# Fitting an antibody Fv to a LuxR-type helix-turn-helix protein

The target, an HTH luxR-type domain-containing protein from Poribacteria bacterium: MPKRVSAKQLLTACRMSFDGKSNREIANALDFSETTVSNWRKLDIWQEFEAELIDAYKQKVLNLESVTPS

The starting antibody Fv: VH: DVQLVESGGGLVQPGGSRKLSCAASGFTFSSYGMHWVRQAPEKGLEWVAYILKSGSLIYYADTVKGRFTISRDNPKNTLFLQMTSLRSEDTAMYYCARHRRRIDKIILYMDVWGAGTTVTVSS VL: DIQLTQSPASLAVSLGQRVTISCRASESLLLVDNNQLQWYQQKPGQPPKLLIYAASNLQSGVPARFSGSGSGTDFSLNIHPVEEDDIAMYFCQQSVRTPRTFGGGTKLEIK

This is the structural model for those sequences.
Amino acid sequence: MPKRVSAKQLLTACRMSFDGKSNREIANALDFSETTVSNWRKLDIWQEFEAELIDAYKQKVLNLESVTPS
Amino acid sequence: DVQLVESGGGLVQPGGSRKLSCAASGFTFSSYGMHWVRQAPEKGLEWVAYILKSGSLIYYADTVKGRFTISRDNPKNTLFLQMTSLRSEDTAMYYCARHRRRIDKIILYMDVWGAGTTVTVSS
Amino acid sequence: DIQLTQSPASLAVSLGQRVTISCRASESLLLVDNNQLQWYQQKPGQPPKLLIYAASNLQSGVPARFSGSGSGTDFSLNIHPVEEDDIAMYFCQQSVRTPRTFGGGTKLEIK
């Protein structure tokens, strides 16, 4: 049967991409082809989740910068 | 009592501009992505644009890219569509719609729609 | 782009009959375990209303006489028994990737 990605694997792949992993690194880690990983990046769910990871990271950076020296 | 109310439509000349608004109530607006969808008279539905809850991710249909700008003001619970370089084929009822996502099941859909506002592009 | 082809374009049926509206996608809409296909109802003079999400899930507040079926590229909306309140346009819509696309619509009339 064709290998089917789980919701957890898809979201993990997106997190790995956010962390700087290449398509090849993600494909190897999850046992999929690079072409499959490249196709995941086109999905609306991937791009929305990735943008939210970026948004959350930016908010953490901004909160740290709001601390003033005494 | 989730509600979306569009406004700002009307008659405009070709090449003109118009800004539509969509006022949201009954839910936490800043927690949801939003869409604009249009319907020409006696025609089907055409998706126009999408904006993520934060505003950081935006998509446009090719038919409007470069001419329309989607934006949101989360403190004011308002979604916008700035339209420029309007053409006769932009004549339509414009709806805003709330984006829903079930990330654990990987499901995306539009669950609530406004009543729409009409834009008529005519000389 | 993912094209959605609906059939029929229009139909008229008697009250109490069963209606089946078809939607065919140009590529599979199955993602993980769920098909990314919605059905919307648009009554005359009203905005669209969500009926079915992810091919077969009934939206809250929608009567049980509506149901959705299908997987991959072939989907159906079923209405049984048809009531006068069901006079509307019906649209399928996909959410796999941008651009989001709708079927051309199906007009249902009651004889």

The site includes target loop residues Arg4 to Ser6, a hydrophobic patch (Ala7, Leu10, Leu11, Leu43, Ile45, Phe49), and an acidic helix bearing Asp44, Gln47, Glu48, Ala51, Glu52 and Asp55. All structures and outcomes here are computed, not measured.

Numbering is sequential along each chain. Antibody residues are marked heavy or light, and unmarked residues are the target's. Each variant is compared with its parent, the best design so far.

## The light-chain loops

Problem 1. Light Val32 packs against Val5, Ser6 and Ala7 and makes a backbone hydrogen bond to Arg4. Light Val96 bonds backbone to backbone with Asp44. What is the expected affinity change for light V32A/V96L?

Solution. An increase, and this variant becomes the parent. Light Ala32 touches only Ser6, while light Leu96 keeps the backbone bond and reaches Leu43. Light Leu31 gains Leu10, and light Arg97 gains Lys42 and Leu43. Trimming one side chain and lengthening the other may seat the loops better.

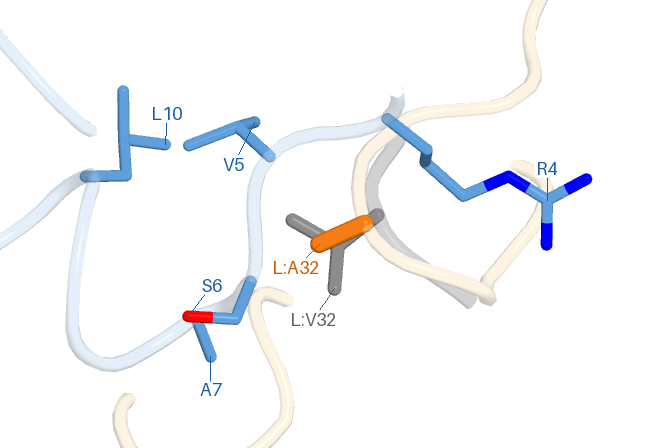
Light V32A beside target Arg4 to Ala7 and Leu10, with the old side chain gray, the new one orange and the target blue. Each close-up shows one of several predicted models, with close polar atoms joined by dashes; the text counts only contacts that most of the models share.

Problem 2. Light Ala32 rests on Ser6, and light Leu96 on Leu43. Is light A32W/L96K predicted to improve on the parent?

Solution. No, it is a step backward. The tryptophan reaches Arg4, Val5, Leu10 and Leu43, but the lysine hardly engages Leu43 or Asp44, and light Leu31 loses Leu10. The large ring may displace neighbouring contacts, and lysine is a poor hydrophobic partner.

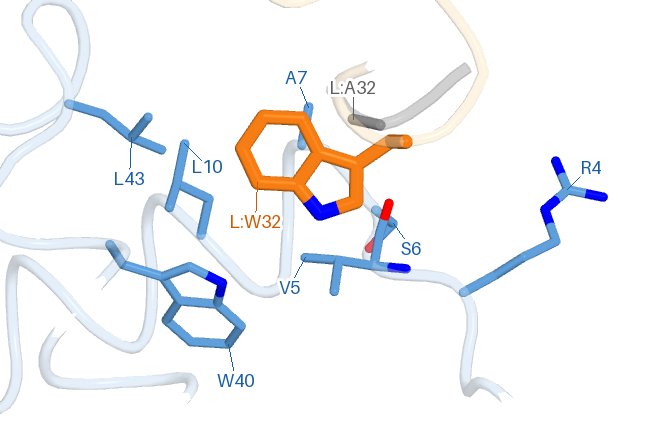
Light A32W with target Arg4 to Ala7, Leu10, Trp40 and Leu43.

Problem 3. Light Asp33 forms a salt bridge with Arg4, and light Thr98 hydrogen-bonds to Asp44 through backbone and side chain. Is light D33L/T98E predicted to strengthen or weaken binding?

Solution. Predicted to weaken it. Leucine cannot form the salt bridge, and glutamate keeps only the backbone bond. Placing a carboxylate beside Asp44 is a likely cost.

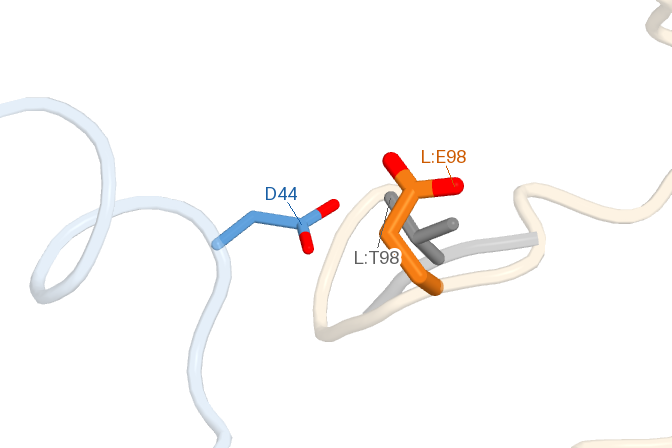
Light T98E beside target Asp44.

## Along the acidic helix

Problem 4. Heavy Lys53 packs against Glu52 and pairs with its charge. Heavy Leu108 lies on Asp44 and Ile45. What affinity change is expected for heavy K53I/L108F?

Solution. A decrease. The phenylalanine adds Glu48, but the isoleucine only grazes Asp55, and heavy Leu52, Leu57 and Arg101 each lose some packing. A looser fit along the helix may be responsible.

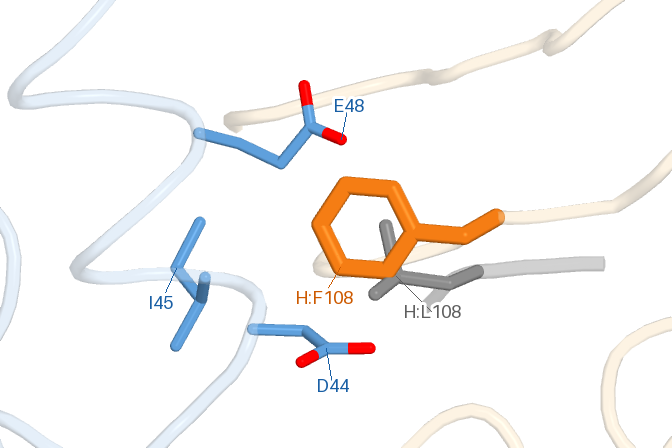
Heavy L108F with target Asp44, Ile45 and Glu48.

Problem 5. Heavy Tyr59 packs against Gln47 and hydrogen-bonds to it, while light Thr98 bonds to Asp44. Is heavy Y59R/light T98R a predicted improvement?

Solution. No, it is roughly equal, so the parent stays. Both arginines bond to Gln47, and light Arg98 forms a salt bridge with Asp44. Heavy Lys53 loses its bridge to Glu52, however, so gains and losses may cancel.

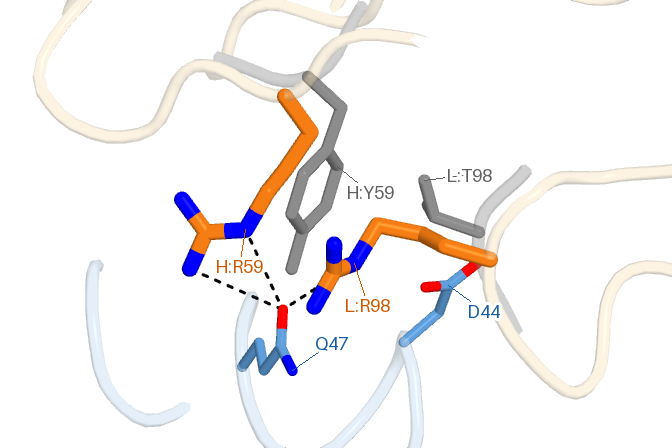
Light T98R and heavy Y59R with target Asp44 and Gln47.

Problem 6. Heavy Ser54 hydrogen-bonds to Asp55, and light Ser95 sits at the fringe of Asp44. Should heavy S54D/light S95L strengthen or weaken predicted binding?

Solution. Weaken it. The leucine stays marginal, while the new aspartate lies close to Asp55, and heavy Ser56 loses its own bond there. Like charges probably push the loop away.

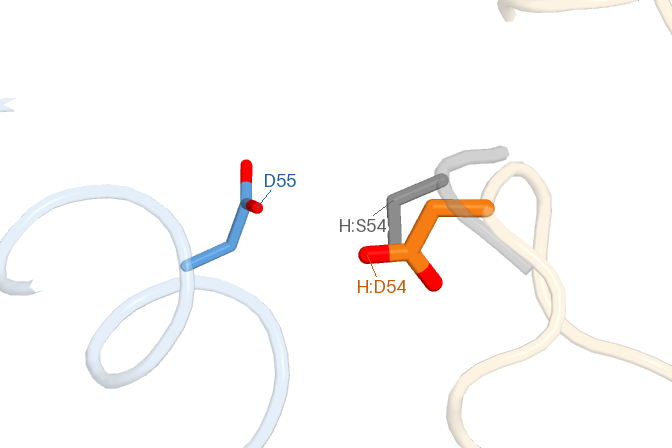
Heavy S54D beside target Asp55.

## CDR-H3 and its neighbours

Problem 7. Heavy Leu52 covers Glu48, Ala51 and Glu52. Heavy Ile106 sits among Ala7, Leu10, Leu11 and Ile45. What is the expected affinity change for heavy L52F/I106L?

Solution. An increase, and both substitutions carry forward. Each keeps the same partners, while heavy Tyr50 now hydrogen-bonds to Glu48 and heavy Leu108 packs against it. Better shape matching is plausible, though the contacts do not show which substitution matters.

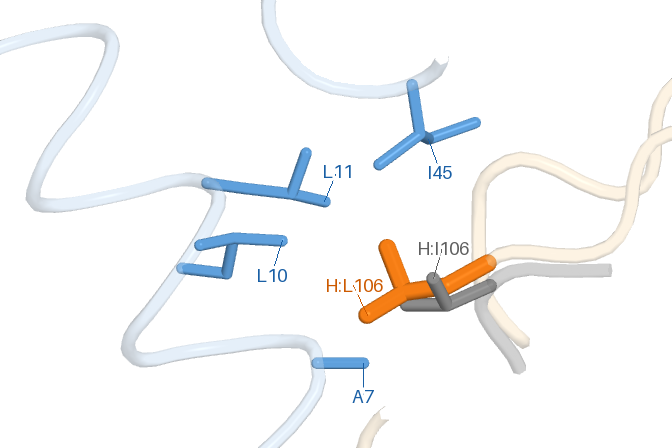
Heavy I106L with target Ala7, Leu10, Leu11 and Ile45.

Problem 8. Heavy His99 packs against Glu48 and hydrogen-bonds to it. Heavy Leu106 occupies the hydrophobic patch. Is heavy H99W/L106E predicted to improve on the parent?

Solution. No, it is a large step backward. The tryptophan trades Glu48 for Asp44, the glutamate retains only Ala7, and heavy Ile103 loses Ile45 and Phe49. A charge is costly to shield from water, which probably disrupts packing on this patch.

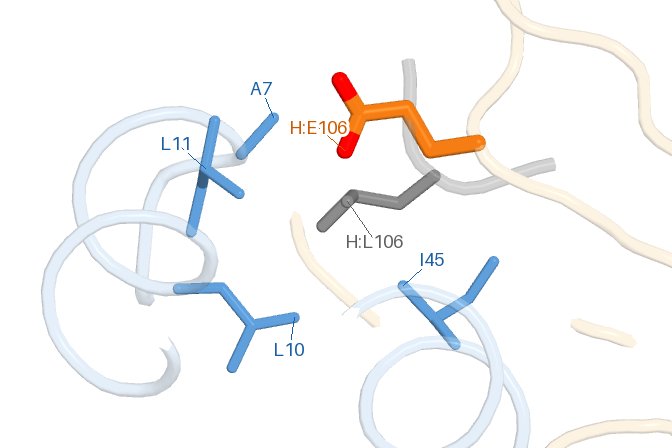
Heavy L106E with target Ala7, Leu10, Leu11 and Ile45.

Problem 9. Heavy Leu108 touches Asp44, Ile45 and Glu48, while light Ser95 just brushes Asp44. Is heavy L108Y/light S95A predicted to strengthen or weaken binding?

Solution. Predicted to weaken it. Both positions keep their partners, although heavy Ile103 loses Ile45. The contacts offer no clear explanation.

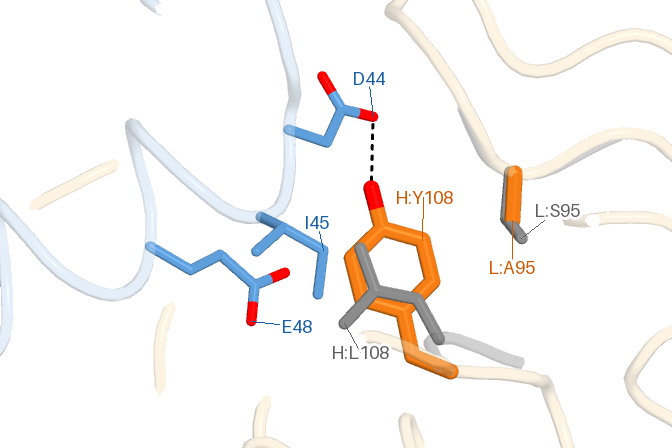
Heavy L108Y and light S95A with target Asp44, Ile45 and Glu48.

## The polar contacts and the rim

Problem 10. Heavy Lys53 forms a salt bridge with Glu52, and heavy Tyr59 engages Gln47. What affinity change is expected for heavy K53Y/Y59K?

Solution. An increase, making this the new parent. Heavy Tyr53 scarcely meets Glu52, but heavy Lys59 keeps the hydrogen bond and packing with Gln47 and adds a salt bridge to Asp44. That bridge, which arginine here did not form, may outweigh the one given up.

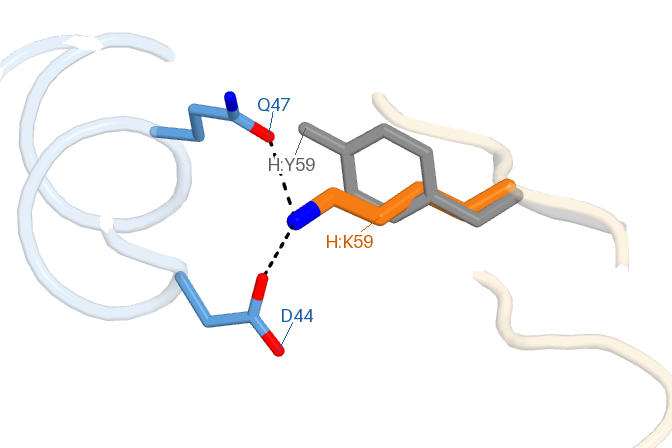
Heavy Y59K with target Asp44 and Gln47.

Problem 11. Light Leu30 packs against Arg4. In this parent, light Ala32 touches Ser6 and makes a backbone bond to Arg4. Is light L30I/A32L a predicted improvement?

Solution. No, it is a step backward. Both positions largely let go of the target, and heavy Leu106 loses Leu11 and Ile45. As with tryptophan, extra bulk at light 32 may unseat nearby loops, though the isoleucine could contribute.

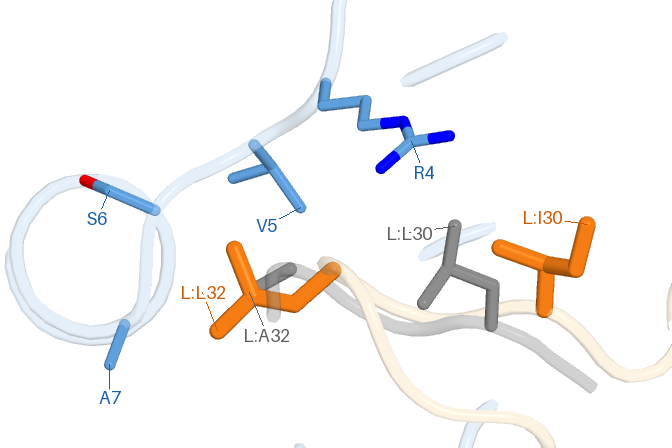
Light A32L and L30I with target Arg4 to Ala7.

Problem 12. Heavy Ser56 hydrogen-bonds to Asp55, and heavy Arg101 forms salt bridges with Glu48 and Glu52. Should heavy S56N/R101H strengthen or weaken predicted binding?

Solution. Neither, so the parent stays. The asparagine keeps Asp55 and adds packing and a hydrogen bond to Ala51, while the histidine gives up both bridges. New bonds, including heavy Tyr53 to Glu52, may compensate.

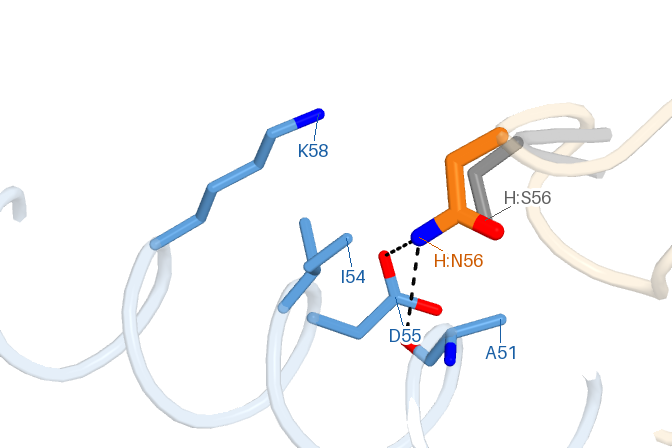
Heavy S56N with target Ala51, Ile54, Asp55 and Lys58.

Problem 13. Heavy Ser56 bonds to Asp55, and heavy Lys59 holds Asp44 and Gln47. What is the expected affinity change for heavy S56V/K59V?

Solution. None to speak of, and the parent is kept. The polar bonds disappear, but heavy Val56 packs against Ala51 and Ile54, and heavy Ile103 gains Leu11 and Glu48. Added packing seems able to offset even the lysine's salt bridge.

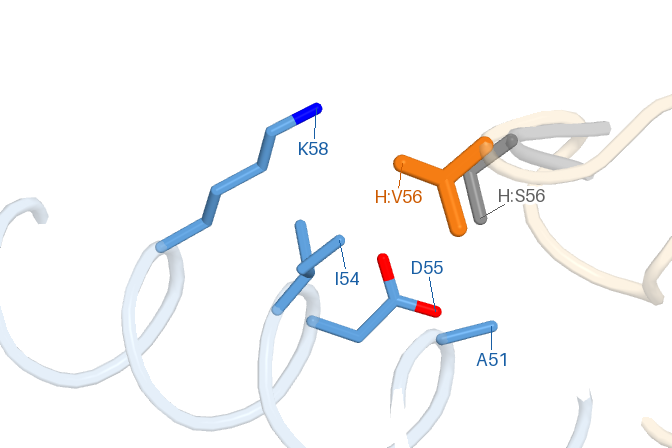
Heavy S56V with target Ala51, Ile54, Asp55 and Lys58.

Problem 14. Heavy His99 bonds to Glu48, and light Asp33 pairs with Arg4. Is heavy H99P/light D33Q predicted to improve on the parent?

Solution. No, it is roughly equal and is not kept. Neither new residue holds a lasting contact, while heavy Tyr53 engages Glu52 and heavy Arg101 packs against Glu48. The lost bonds appear replaceable, which points toward the partner substitutions, light T98E and heavy L106E, in Problems 3 and 8.

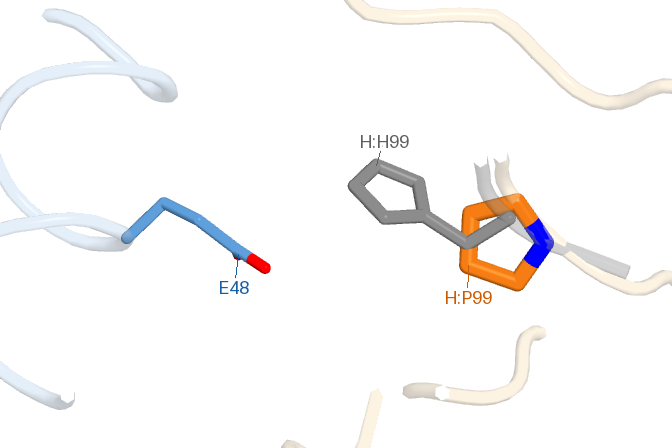
Heavy H99P beside target Glu48.

## Around Asp44 and Ile45

Problem 15. Heavy Leu106 touches Ala7, Leu10, Leu11 and Ile45, and heavy Leu108 touches Asp44, Ile45 and Glu48. Is heavy L106I/L108F predicted to strengthen or weaken binding?

Solution. Neither; predicted binding stays about the same, and the parent stands. The isoleucine keeps only Ala7 and Ile45, while the phenylalanine preserves its position's partners. Both remain hydrophobic, which probably explains the tolerance.

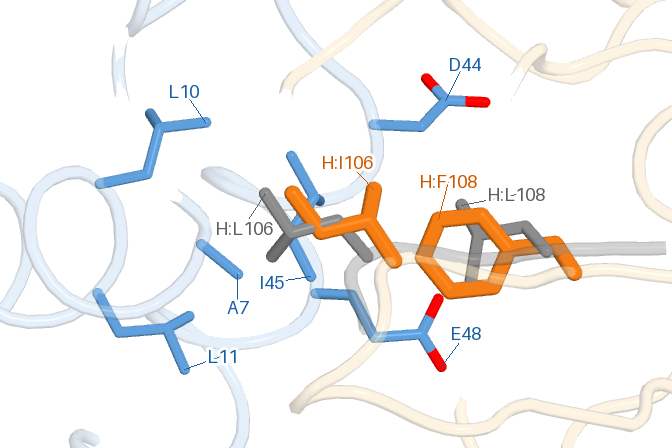
Heavy L106I and L108F with target Ala7, Leu10, Leu11, Asp44, Ile45 and Glu48.

Problem 16. Heavy Leu106 lies in the hydrophobic patch, and light Ala32 meets Arg4 and Ser6. What affinity change is expected for heavy L106R/light A32Q?

Solution. A large decrease. The arginine only skims Ala7 and Ile45, and heavy Ile103 again loses Ile45 and Phe49. The glutamine touches Ser6 and Ala7 but drops the Arg4 bond. The patch seems to reject either charge, and bulk at light 32 may add to the cost.

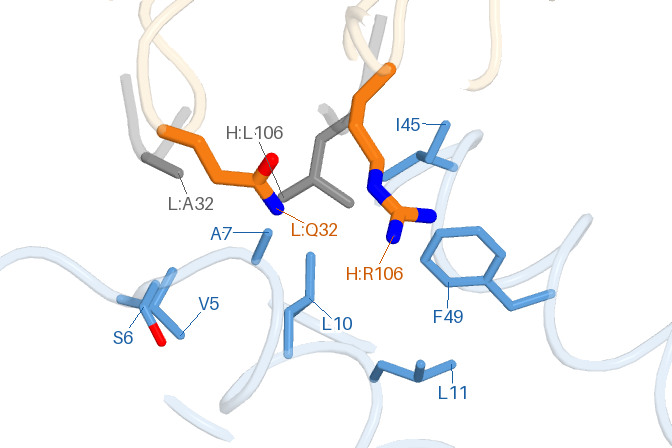
Light A32Q and heavy L106R with target Val5 to Ala7, Leu10, Leu11, Ile45 and Phe49.

Problem 17. Heavy Tyr50 hydrogen-bonds to Glu48, and heavy Lys59 engages Asp44 and Gln47. Is heavy Y50P/K59F a predicted improvement?

Solution. No, it is a large step backward. Both positions lose steady contact, and heavy Leu57 leaves Gln47, Glu48 and Ala51. Since heavy 59 has accommodated varied residues, proline distorting the strand that supports CDR-H2 is the likelier cause.

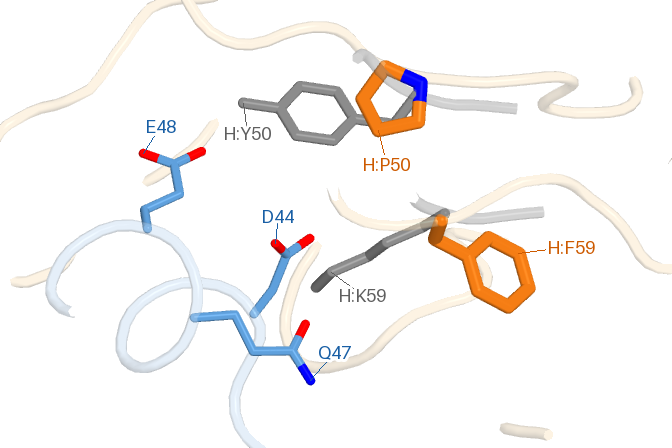
Heavy K59F and Y50P with target Asp44, Gln47 and Glu48.

## The whole interface

The best design comes from Problem 10 and carries heavy L52F/K53Y/Y59K/I106L and light V32A/V96L. It is predicted to bind far better than the starting Fv, with a confidently modelled interface.

Its sequence: VH: DVQLVESGGGLVQPGGSRKLSCAASGFTFSSYGMHWVRQAPEKGLEWVAYIFYSGSLIKYADTVKGRFTISRDNPKNTLFLQMTSLRSEDTAMYYCARHRRRIDKLILYMDVWGAGTTVTVSS VL: DIQLTQSPASLAVSLGQRVTISCRASESLLLADNNQLQWYQQKPGQPPKLLIYAASNLQSGVPARFSGSGSGTDFSLNIHPVEEDDIAMYFCQQSLRTPRTFGGGTKLEIK

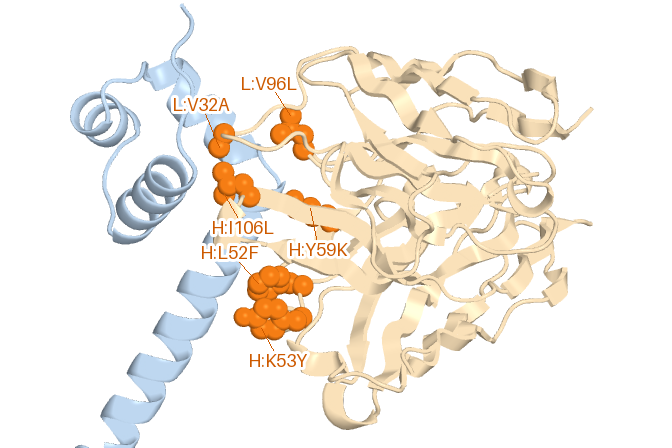
The final complex, with the target pale blue, the binder pale orange and side chains that differ from the start as orange spheres.

Because substitutions came in pairs, single-position preferences are inferences. The predictions favor aliphatic side chains on the hydrophobic patch: leucine or isoleucine at heavy 106, supported by heavy Ile103 and Leu108, with light Leu31 and Leu96 covering Leu43. They favor a small residue at light 32, against the Arg4 to Ser6 loop.

On the acidic helix, they favor packing from heavy Phe52 and Leu57, surrounded by hydrogen-bond donors and positive charges. Heavy Lys59, light Thr98 and light Arg100 meet Asp44, heavy Tyr50 and Arg101 meet Glu48, and heavy Ser54 and Ser56 meet Asp55. Several polar contacts can be traded for other interactions, and extra positive charge does not guarantee a gain.

The predictions disfavor charge at heavy 106, acidic residues facing Asp44 or Asp55, bulk at light 32 and proline at heavy 50.